Researcher: The target is a MipA/OmpV family protein from Hyphomicrobiales.

Target sequence: MVLSRIANPKAAVVVGCLSGMLFSACSSHAADTSADTDNRWTVTLGGAVELAPSYPGSKQYTFGVIPSFDIRRFGEPEENSAPDDNLDYTVFSGHGLEVGPVVGFRDSRSSKSTNLDGLKNVEFDIDAGVFVQYWIKPDVWRVRSEIRQALSNGSGLVVDIGSDWFQPLSEKWLLSAGPRATFGDTSYMNKYFGVSATEASRNGRIDAFDASAGIKSVGFTVSATYTISPDMSVQLYNRFERLVGDAADSPVTSELGTRNQNTVGIAFNKSFDISF

Starting minibinder sequence: SRIEELAIIIIILVFGIFNTISQIFQADDDADDEDESEEERKARKEFVIKILKLQIKLLKEAWEEWKEEVAKANQ

This is the structural model for those sequences.
Amino acid sequence: MVLSRIANPKAAVVVGCLSGMLFSACSSHAADTSADTDNRWTVTLGGAVELAPSYPGSKQYTFGVIPSFDIRRFGEPEENSAPDDNLDYTVFSGHGLEVGPVVGFRDSRSSKSTNLDGLKNVEFDIDAGVFVQYWIKPDVWRVRSEIRQALSNGSGLVVDIGSDWFQPLSEKWLLSAGPRATFGDTSYMNKYFGVSATEASRNGRIDAFDASAGIKSVGFTVSATYTISPDMSVQLYNRFERLVGDAADSPVTSELGTRNQNTVGIAFNKSFDISF
Amino acid sequence: SRIEELAIIIIILVFGIFNTISQIFQADDDADDEDESEEERKARKEFVIKILKLQIKLLKEAWEEWKEEVAKANQ
Repeated sequence: MVLSRIANPKAAVVVGCLSGMLFSACSSHAADTSADTDNRWTVTLGGAVELAPSYPGSKQYTFGVIPSFDIRRFGEPEENSAPDDNLDYTVFSGHGLEVGPVVGFRDSRSSKSTNLDGLKNVEFDIDAGVFVQYWIKPDVWRVRSEIRQALSNGSGLVVDIGSDWFQPLSEKWLLSAGPRATFGDTSYMNKYFGVSATEASRNGRIDAFDASAGIKSVGFTVSATYTISPDMSVQLYNRFERLVGDAADSPVTSELGTRNQNTVGIAFNKSFDISF
Repeated sequence: SRIEELAIIIIILVFGIFNTISQIFQADDDADDEDESEEERKARKEFVIKILKLQIKLLKEAWEEWKEEVAKANQ
């Protein structure tokens, strides 16, 4: 009988010299195969289930599933974040300023619903760009902007701007709140809110509409995050948006939909320490 | 101060509760929802009601603590 070592290298090695609330949870630290701490990372994976408008301007609600991913060097403190932050990574950090790449998603819209018959479909898309955020008060008050370009389908550029206030309720509960504004270029605004002459003719109930670059919406996001354990959390969130400008005046919104856009959701996240 | 922090927390929770309640009424809008099955409507309502119950629990806790802190300050 050949018995080889079955136990994988294990051991969450927890470094106690971290700012913020990190803990030592290694069950067999001294017996573990030593890992190179210079190559240690913390990865956070998760997802949310939310109830939101089916597309921008819709009065129909649908469930959505939103993945989340974060990676940081082991020992870096986890910063407070909002539930509607897109997938990002900080490349530059200094003096409260953070800058880096960001990736987001754009939902599809089917014209096969009863109200949109004859209008174009809007395809699912991935966008990418840059985020910039500044901590006016570290981990308490930030301003953030994301500039994202759709990678296909000519779906244009979006700019999100917002601010967030983070307020502990207890050692395990953290609440957040803050305003939002969204802007789109002409391609973005016409993708979701434009109606061509051909589309208007096919639909027969609405007129053609040409949307200009500008503000799409203003709103507010709130959240409550519960820390289940040092590596697990659950978050409740609400996002309210009011479509304004051409987004509000579009027949897609004013005739076939609604200007008030509400989202409610719950997210779960789990963190893992890894080495390579 | 803790009294001011709790007031902010209460305002955040009340805003979130109001928004969650408004989603319940939007989900019941009959204009375009007649094509939705009863199972789908029930699932949306149950989801939102569960979130609402958690928000109300948090508000009660914040309100009780705020009352205690105000009482301490008036000694």

Modeller: Every structure and binding effect here is a computed prediction, not a measurement.

Researcher: What is the expected binding outcome of the binder mutation Gln23Tyr, relative to the starting design?

Modeller: Likely severely impaired. Gln23, on the binder's first helix, hydrogen bonds to the backbone of target Leu51 and Asn262 and rests against Tyr61, Asn262 and Val264. With tyrosine there is no reliable bound structure, perhaps because its rigid ring is too large for that space.

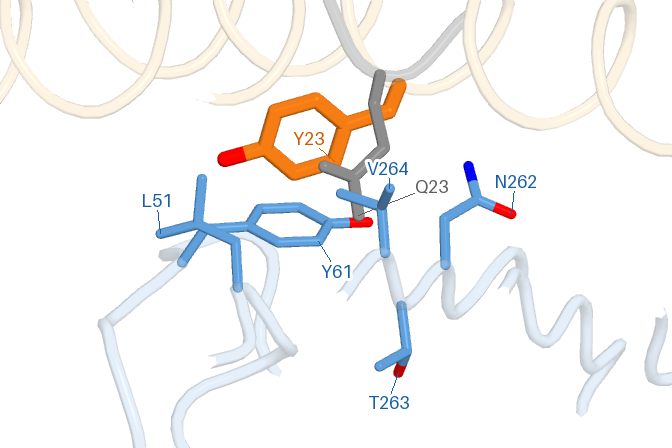
Gln23Tyr, with the old side chain in gray, the new one in orange, and target residues including Leu51, Tyr61, Asn262 and Val264 in blue. Throughout, dashed lines are the polar contacts of just the one model drawn; only those that persist from model to model count as bonds in the text.

Researcher: What happens to binding in the Val48Ala variant?

Modeller: It is predicted to go down. Val48, on the second helix, only grazes target Leu51 and Val264, yet alanine leaves the binder's placement uncertain. Such light contacts don't readily explain the loss.

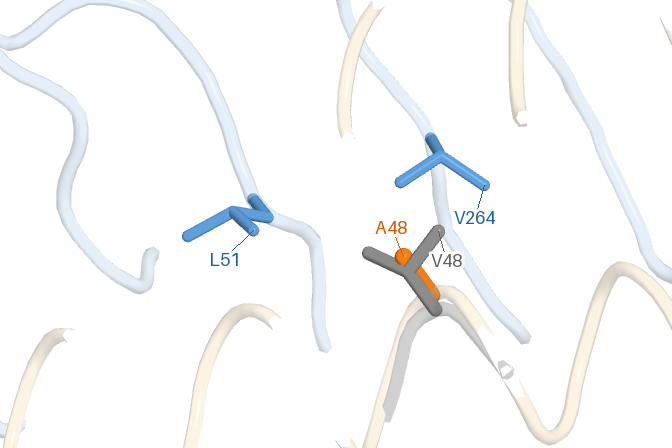
Val48Ala beside target Leu51 and Val264.

Researcher: Is Thr20Ser worth synthesizing if my goal is tighter binding?

Modeller: No, it is expected to bind worse. Thr20, on the first helix, hydrogen bonds to target Asn238. Serine keeps the hydroxyl but yields no convincing complex, suggesting that threonine's methyl group adds packing or orients the bond.

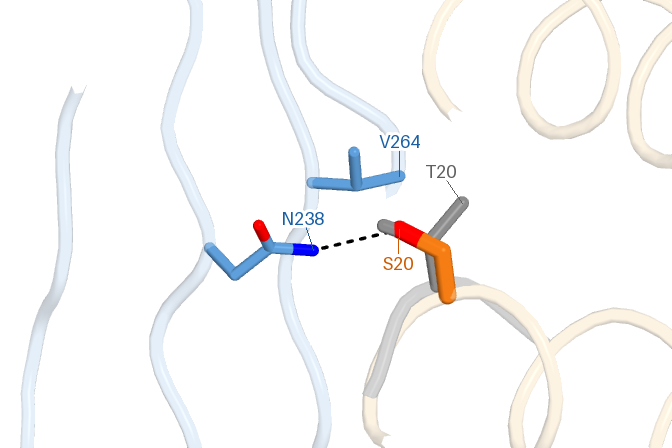
Thr20Ser near target Asn238 and Val264.

Researcher: Is Arg44Val something I'd regret ordering?

Modeller: Probably; predicted binding gets much worse. Arg44, on the second helix, lies against target Leu51 and Phe63. Arginine's long hydrocarbon stem can cover nonpolar surface that short, branched valine may not reach, and the variant cannot be placed reliably.

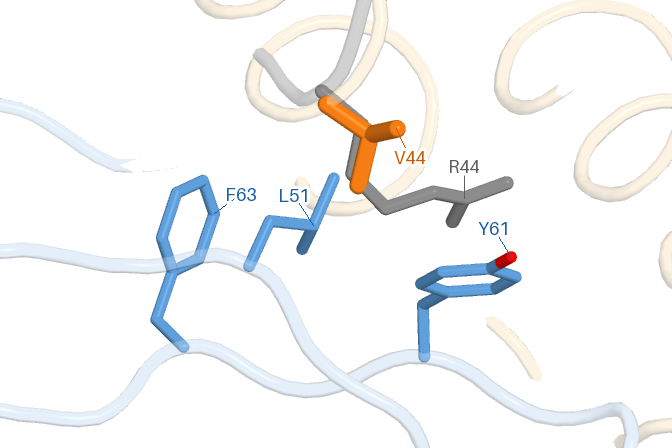
Arg44Val with target Leu51, Tyr61 and Phe63.

Researcher: Does Gln26His bind more tightly than the running best, still our starting design?

Modeller: Yes, more tightly in the prediction, so it becomes the running best. Gln26, in the binder's loop, hydrogen bonds to target Tyr61 and Asn262 and leans on Tyr61. Histidine gives up the Asn262 bond but keeps both interactions with Tyr61, while binder Asn19 gains hydrogen bonds to target Asn238 and Asn262. A polar ring may suit tyrosine well, offering both a flat surface and a bonding partner.

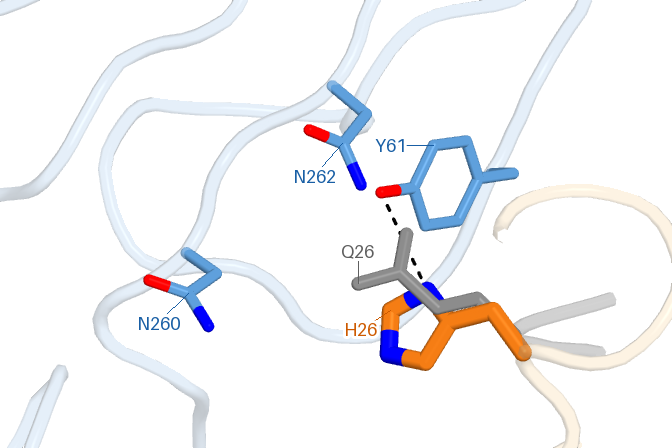
Gln26His near target Tyr61, Asn260 and Asn262.

Researcher: Could adding Gln55Gly boost binding?

Modeller: No, it is expected to reduce it. Gln55, on the second helix, hydrogen bonds to target Asn238, whereas glycine makes no lasting contact. Binder Thr20 also loses its bond to Asn238, and binder Asn19 and Ser22 lose theirs to target Asn262. Gln55 may therefore support a polar network involving both helices.

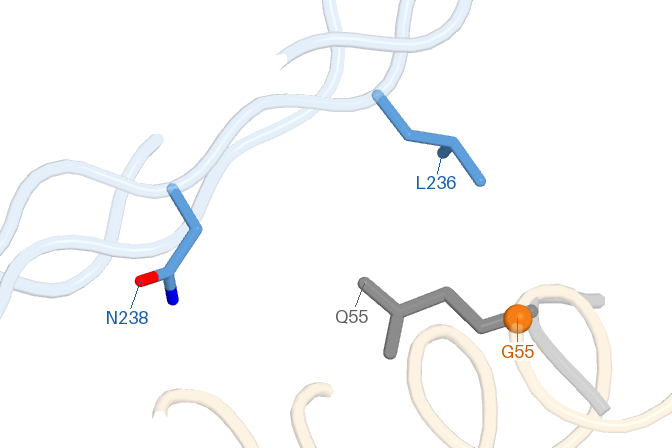
Gln55Gly beside target Leu236 and Asn238.

Researcher: How is Asn19Tyr expected to compare with the running best?

Modeller: Predicted binding is greatly impaired. Asn19, on the first helix, nestles against target Asn238 and Asn262 and hydrogen bonds to both. Tyrosine holds no stable contact and the binder sits differently, plausibly because the ring crowds this polar patch.

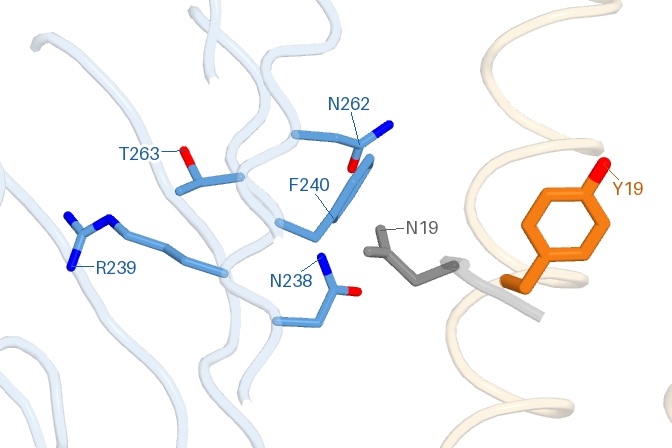
Asn19Tyr with target residues including Asn238, Phe240 and Asn262.

Researcher: What happens to binding with His26Leu?

Modeller: It goes down in the model. The loop histidine both touches and hydrogen bonds to target Tyr61, while leucine only brushes Tyr61 and Asn262. Binder Ile51 also loses contact with target Gly265. Unlike glutamine and histidine, leucine has no side-chain hydrogen bonding, which this position seems to need.

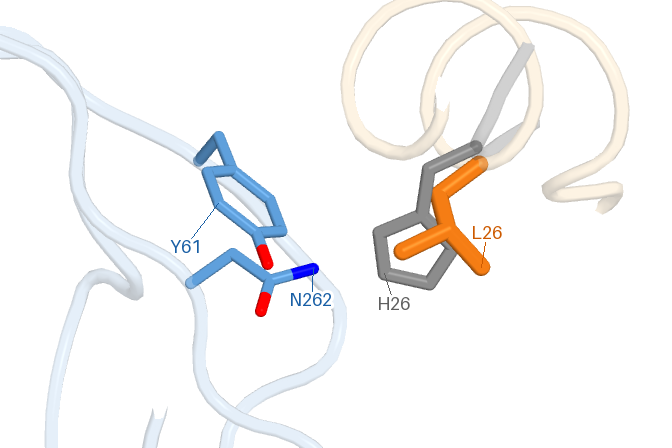
His26Leu beside target Tyr61 and Asn262.

Researcher: Is Asp33Asn worth making for tighter binding?

Modeller: Probably not; computed binding looks about unchanged, so Asp33 stays. Either residue at this loop position just skims target Gln60, suggesting the charge matters little. Binder His26 loses its packing against target Tyr61, without an evident cost.

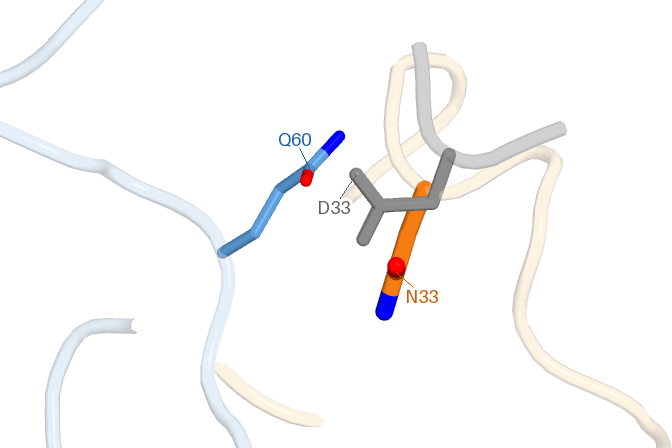
Asp33Asn near target Gln60.

Researcher: Would I regret ordering Asp35Thr?

Modeller: Not really; predicted binding is about the same, though the mutation isn't kept. Neither aspartate nor threonine engages the target consistently from this part of the loop, so there seems little to gain or lose.

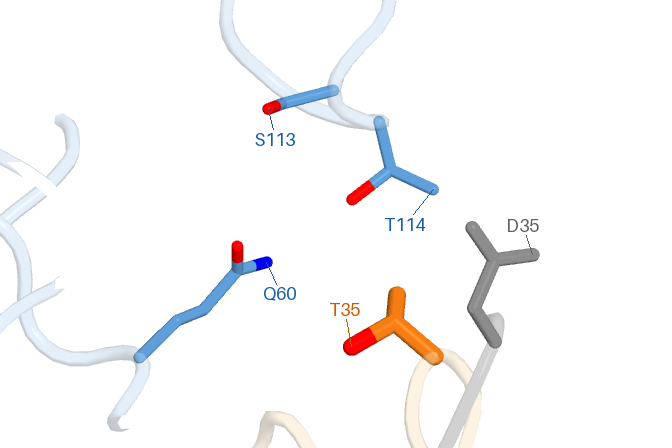
Asp35Thr with target Gln60, Ser113 and Thr114.

Researcher: Does Ile51Met bind more tightly than the running best?

Modeller: No, far less tightly, as modelled. Ile51, on the second helix, presses against Val264 and Gly265 in a target strand. Methionine gives no dependable bound arrangement. Compact isoleucine may fit the shallow surface over that glycine better than a longer, more flexible chain.

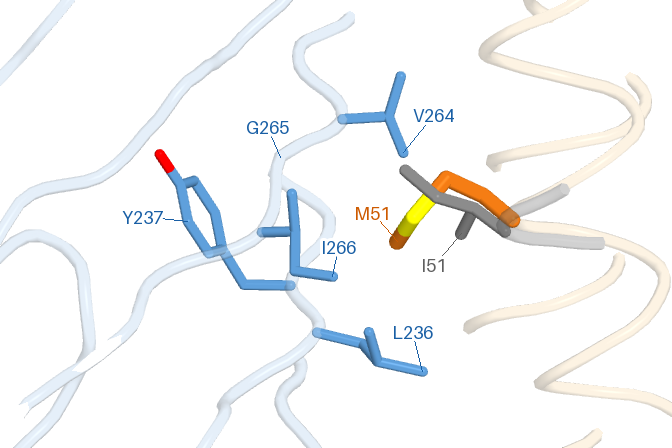
Ile51Met with target residues including Val264, Gly265 and Ile266.

Researcher: Could Gln23Leu strengthen the binder's hold on the target?

Modeller: Yes, it is predicted to boost binding, and it joins His26 in the running best. Going into this round, Gln23 contacts target Tyr61, Asn262 and Val264 and hydrogen bonds to the Asn262 backbone. Leucine keeps those neighbours without the bond. The site appears to reward moderately sized nonpolar packing: leucine is easier to bury than glutamine and less bulky than the earlier tyrosine.

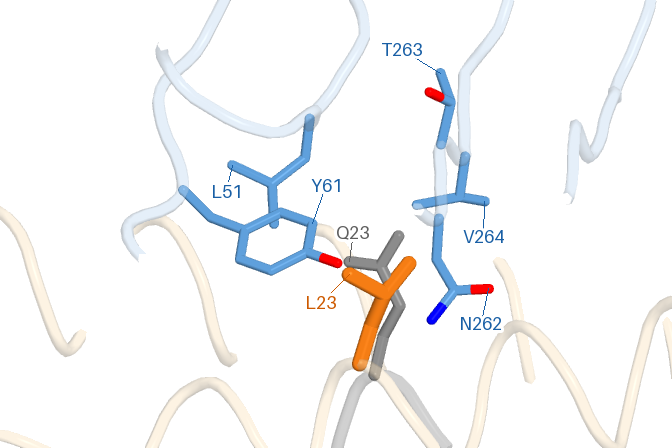
Gln23Leu among target Leu51, Tyr61, Asn262 and Val264.

Researcher: What is the expected outcome of Gln55Leu against that new running best?

Modeller: Binding is predicted to be badly impaired. Leucine cannot replace glutamine's hydrogen bond to target Asn238, and no trustworthy complex emerges. Together with the glycine round, this suggests that position 55 needs its polar tip, since a helix-friendly side chain of similar size isn't enough.

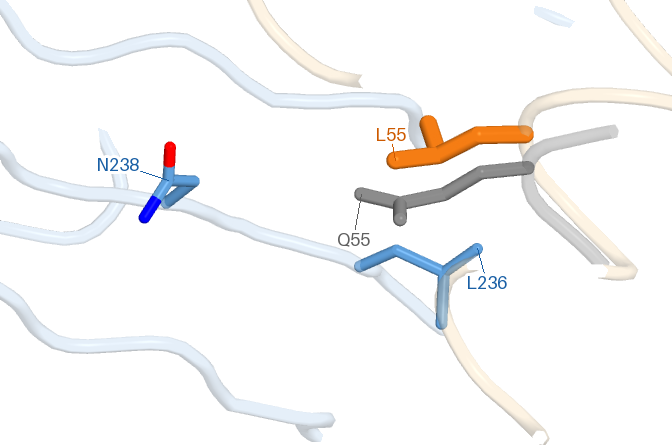
Gln55Leu beside target Leu236 and Asn238.

Researcher: What happens to binding in the Leu58Pro variant?

Modeller: It is predicted to go up, and the mutation is carried forward. Proline, like leucine, sits against target Trp173. Farther along the second helix, binder Glu61 and Ala62 now reach target Leu169, and Glu61 hydrogen bonds to target Ser170. In exchange, binder Ile12 leaves target Leu175, and binder Asn19 loses its bonds to target Asn238 and Asn262. Proline usually disrupts helices, but here a local bend may bring the helix toward the target's loop.

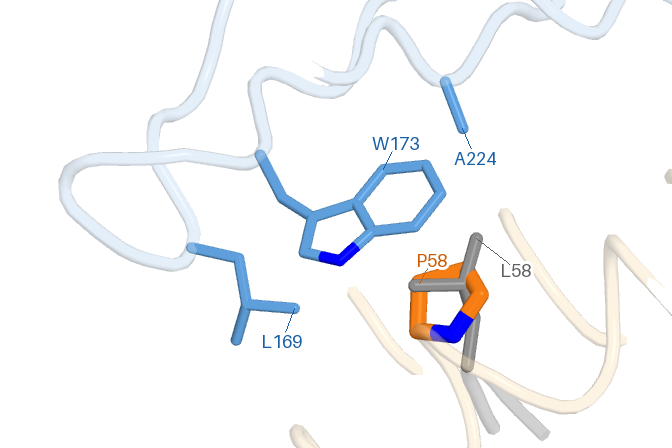
Leu58Pro with target Leu169, Trp173 and Ala224.

Researcher: Is Asn19Phe worth synthesizing on that background?

Modeller: No, it is expected to bind worse. Asn19 now makes only glancing contact with target Asn238, Phe240 and Asn262. Phenylalanine finds no lasting partner, and the binder docks differently. As with tyrosine, there may be too little room for an aromatic ring.

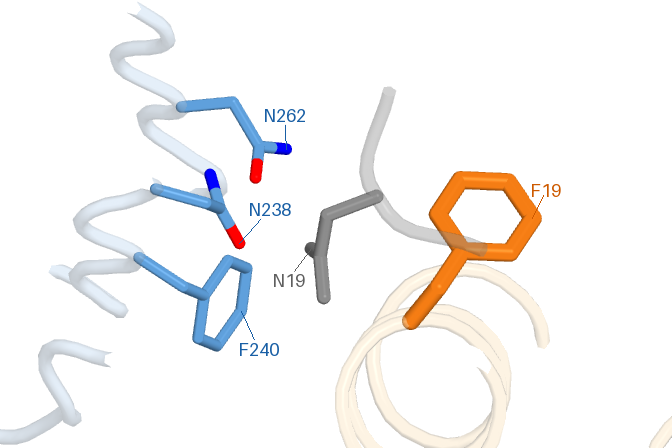
Asn19Phe near target Asn238, Phe240 and Asn262.

Researcher: Is Pro58Arg an order I'd regret?

Modeller: Probably; modelled binding gets worse. Proline rests on target Trp173, whereas arginine makes no persistent contact and the binding arrangement changes. Leucine and proline both pack there, so the site seems to prefer a nonpolar residue, and any bend from proline would also be lost.

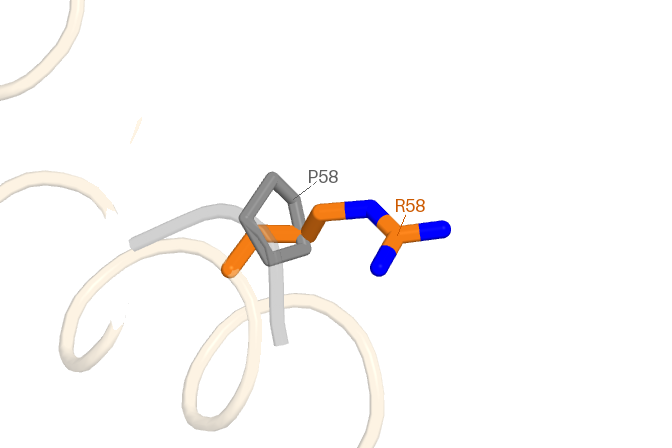
Pro58Arg, with the old binder overlaid on the new pose and no target residue close enough to draw.

Researcher: Does Gly16Arg bind more tightly than the running best?

Modeller: No, it is predicted to bind far less tightly. Gly16, on the first helix, hydrogen bonds through its backbone to target Asn238. With arginine, the binder is repositioned and this residue has no stable contact. A long, charged side chain probably prevents the close approach that glycine allows.

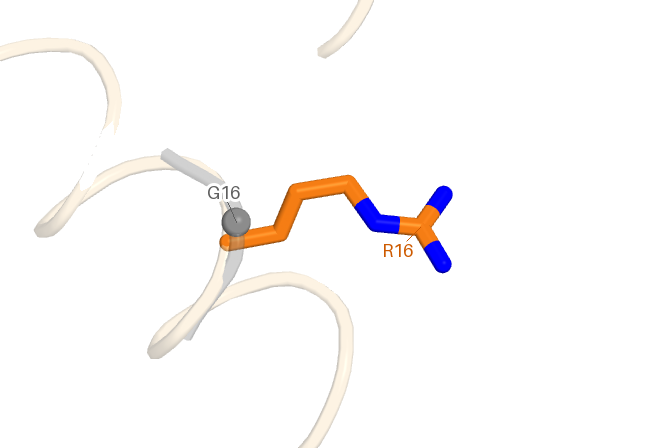
Gly16Arg, with the old binder superimposed on the new pose and no target residue near enough to show.

Researcher: Which design comes out best overall?

Modeller: The one carrying Gln23Leu+Gln26His+Leu58Pro. It is predicted to bind far better than the start, and its interface is modelled with confidence.

Final sequence: SRIEELAIIIIILVFGIFNTISLIFHADDDADDEDESEEERKARKEFVIKILKLQIKPLKEAWEEWKEEVAKANQ

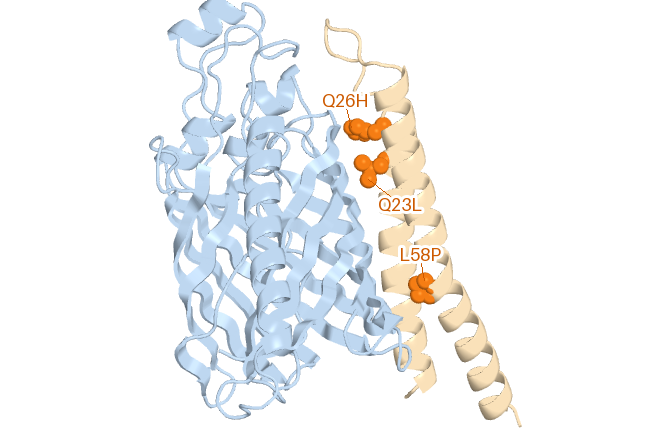
The whole final complex, with the target in pale blue, the binder in pale orange and the side chains of Gln23Leu+Gln26His+Leu58Pro as orange spheres.

Researcher: What does this target want from a binder?

Modeller: The predictions favor nonpolar packing across the target's strands, around a polar centre at its Asn238. That residue is met by the backbone of binder Gly16, the hydroxyl of Thr20 and the amide of Gln55, all worth preserving.

Near target Tyr61, they favor a medium-sized aliphatic residue at binder position 23 and a hydrogen-bonding ring at 26. In the final complex, His26 rests on Tyr61 and bonds to the backbone of target Lys59. On the binder's second helix, they favor long Arg44 over target Leu51, Tyr61 and Phe63, branched Ile51 over target Val264 and Ile266, and Pro58 against target Trp173, with binder Glu61 and Ala62 reaching the neighbouring loop. Binder Ile9, Ile12, Leu13, Phe15, Phe47 and Leu54 supply further hydrophobic contact, though no round tests them.

The predictions argue against bulky side chains at binder positions 16, 19 and 23, removing hydrogen-bonding groups at 26 or 55, trimming 20, 44 or 48, methionine at 51 and arginine at 58. The loop mutations at 33 and 35 offer no expected gain.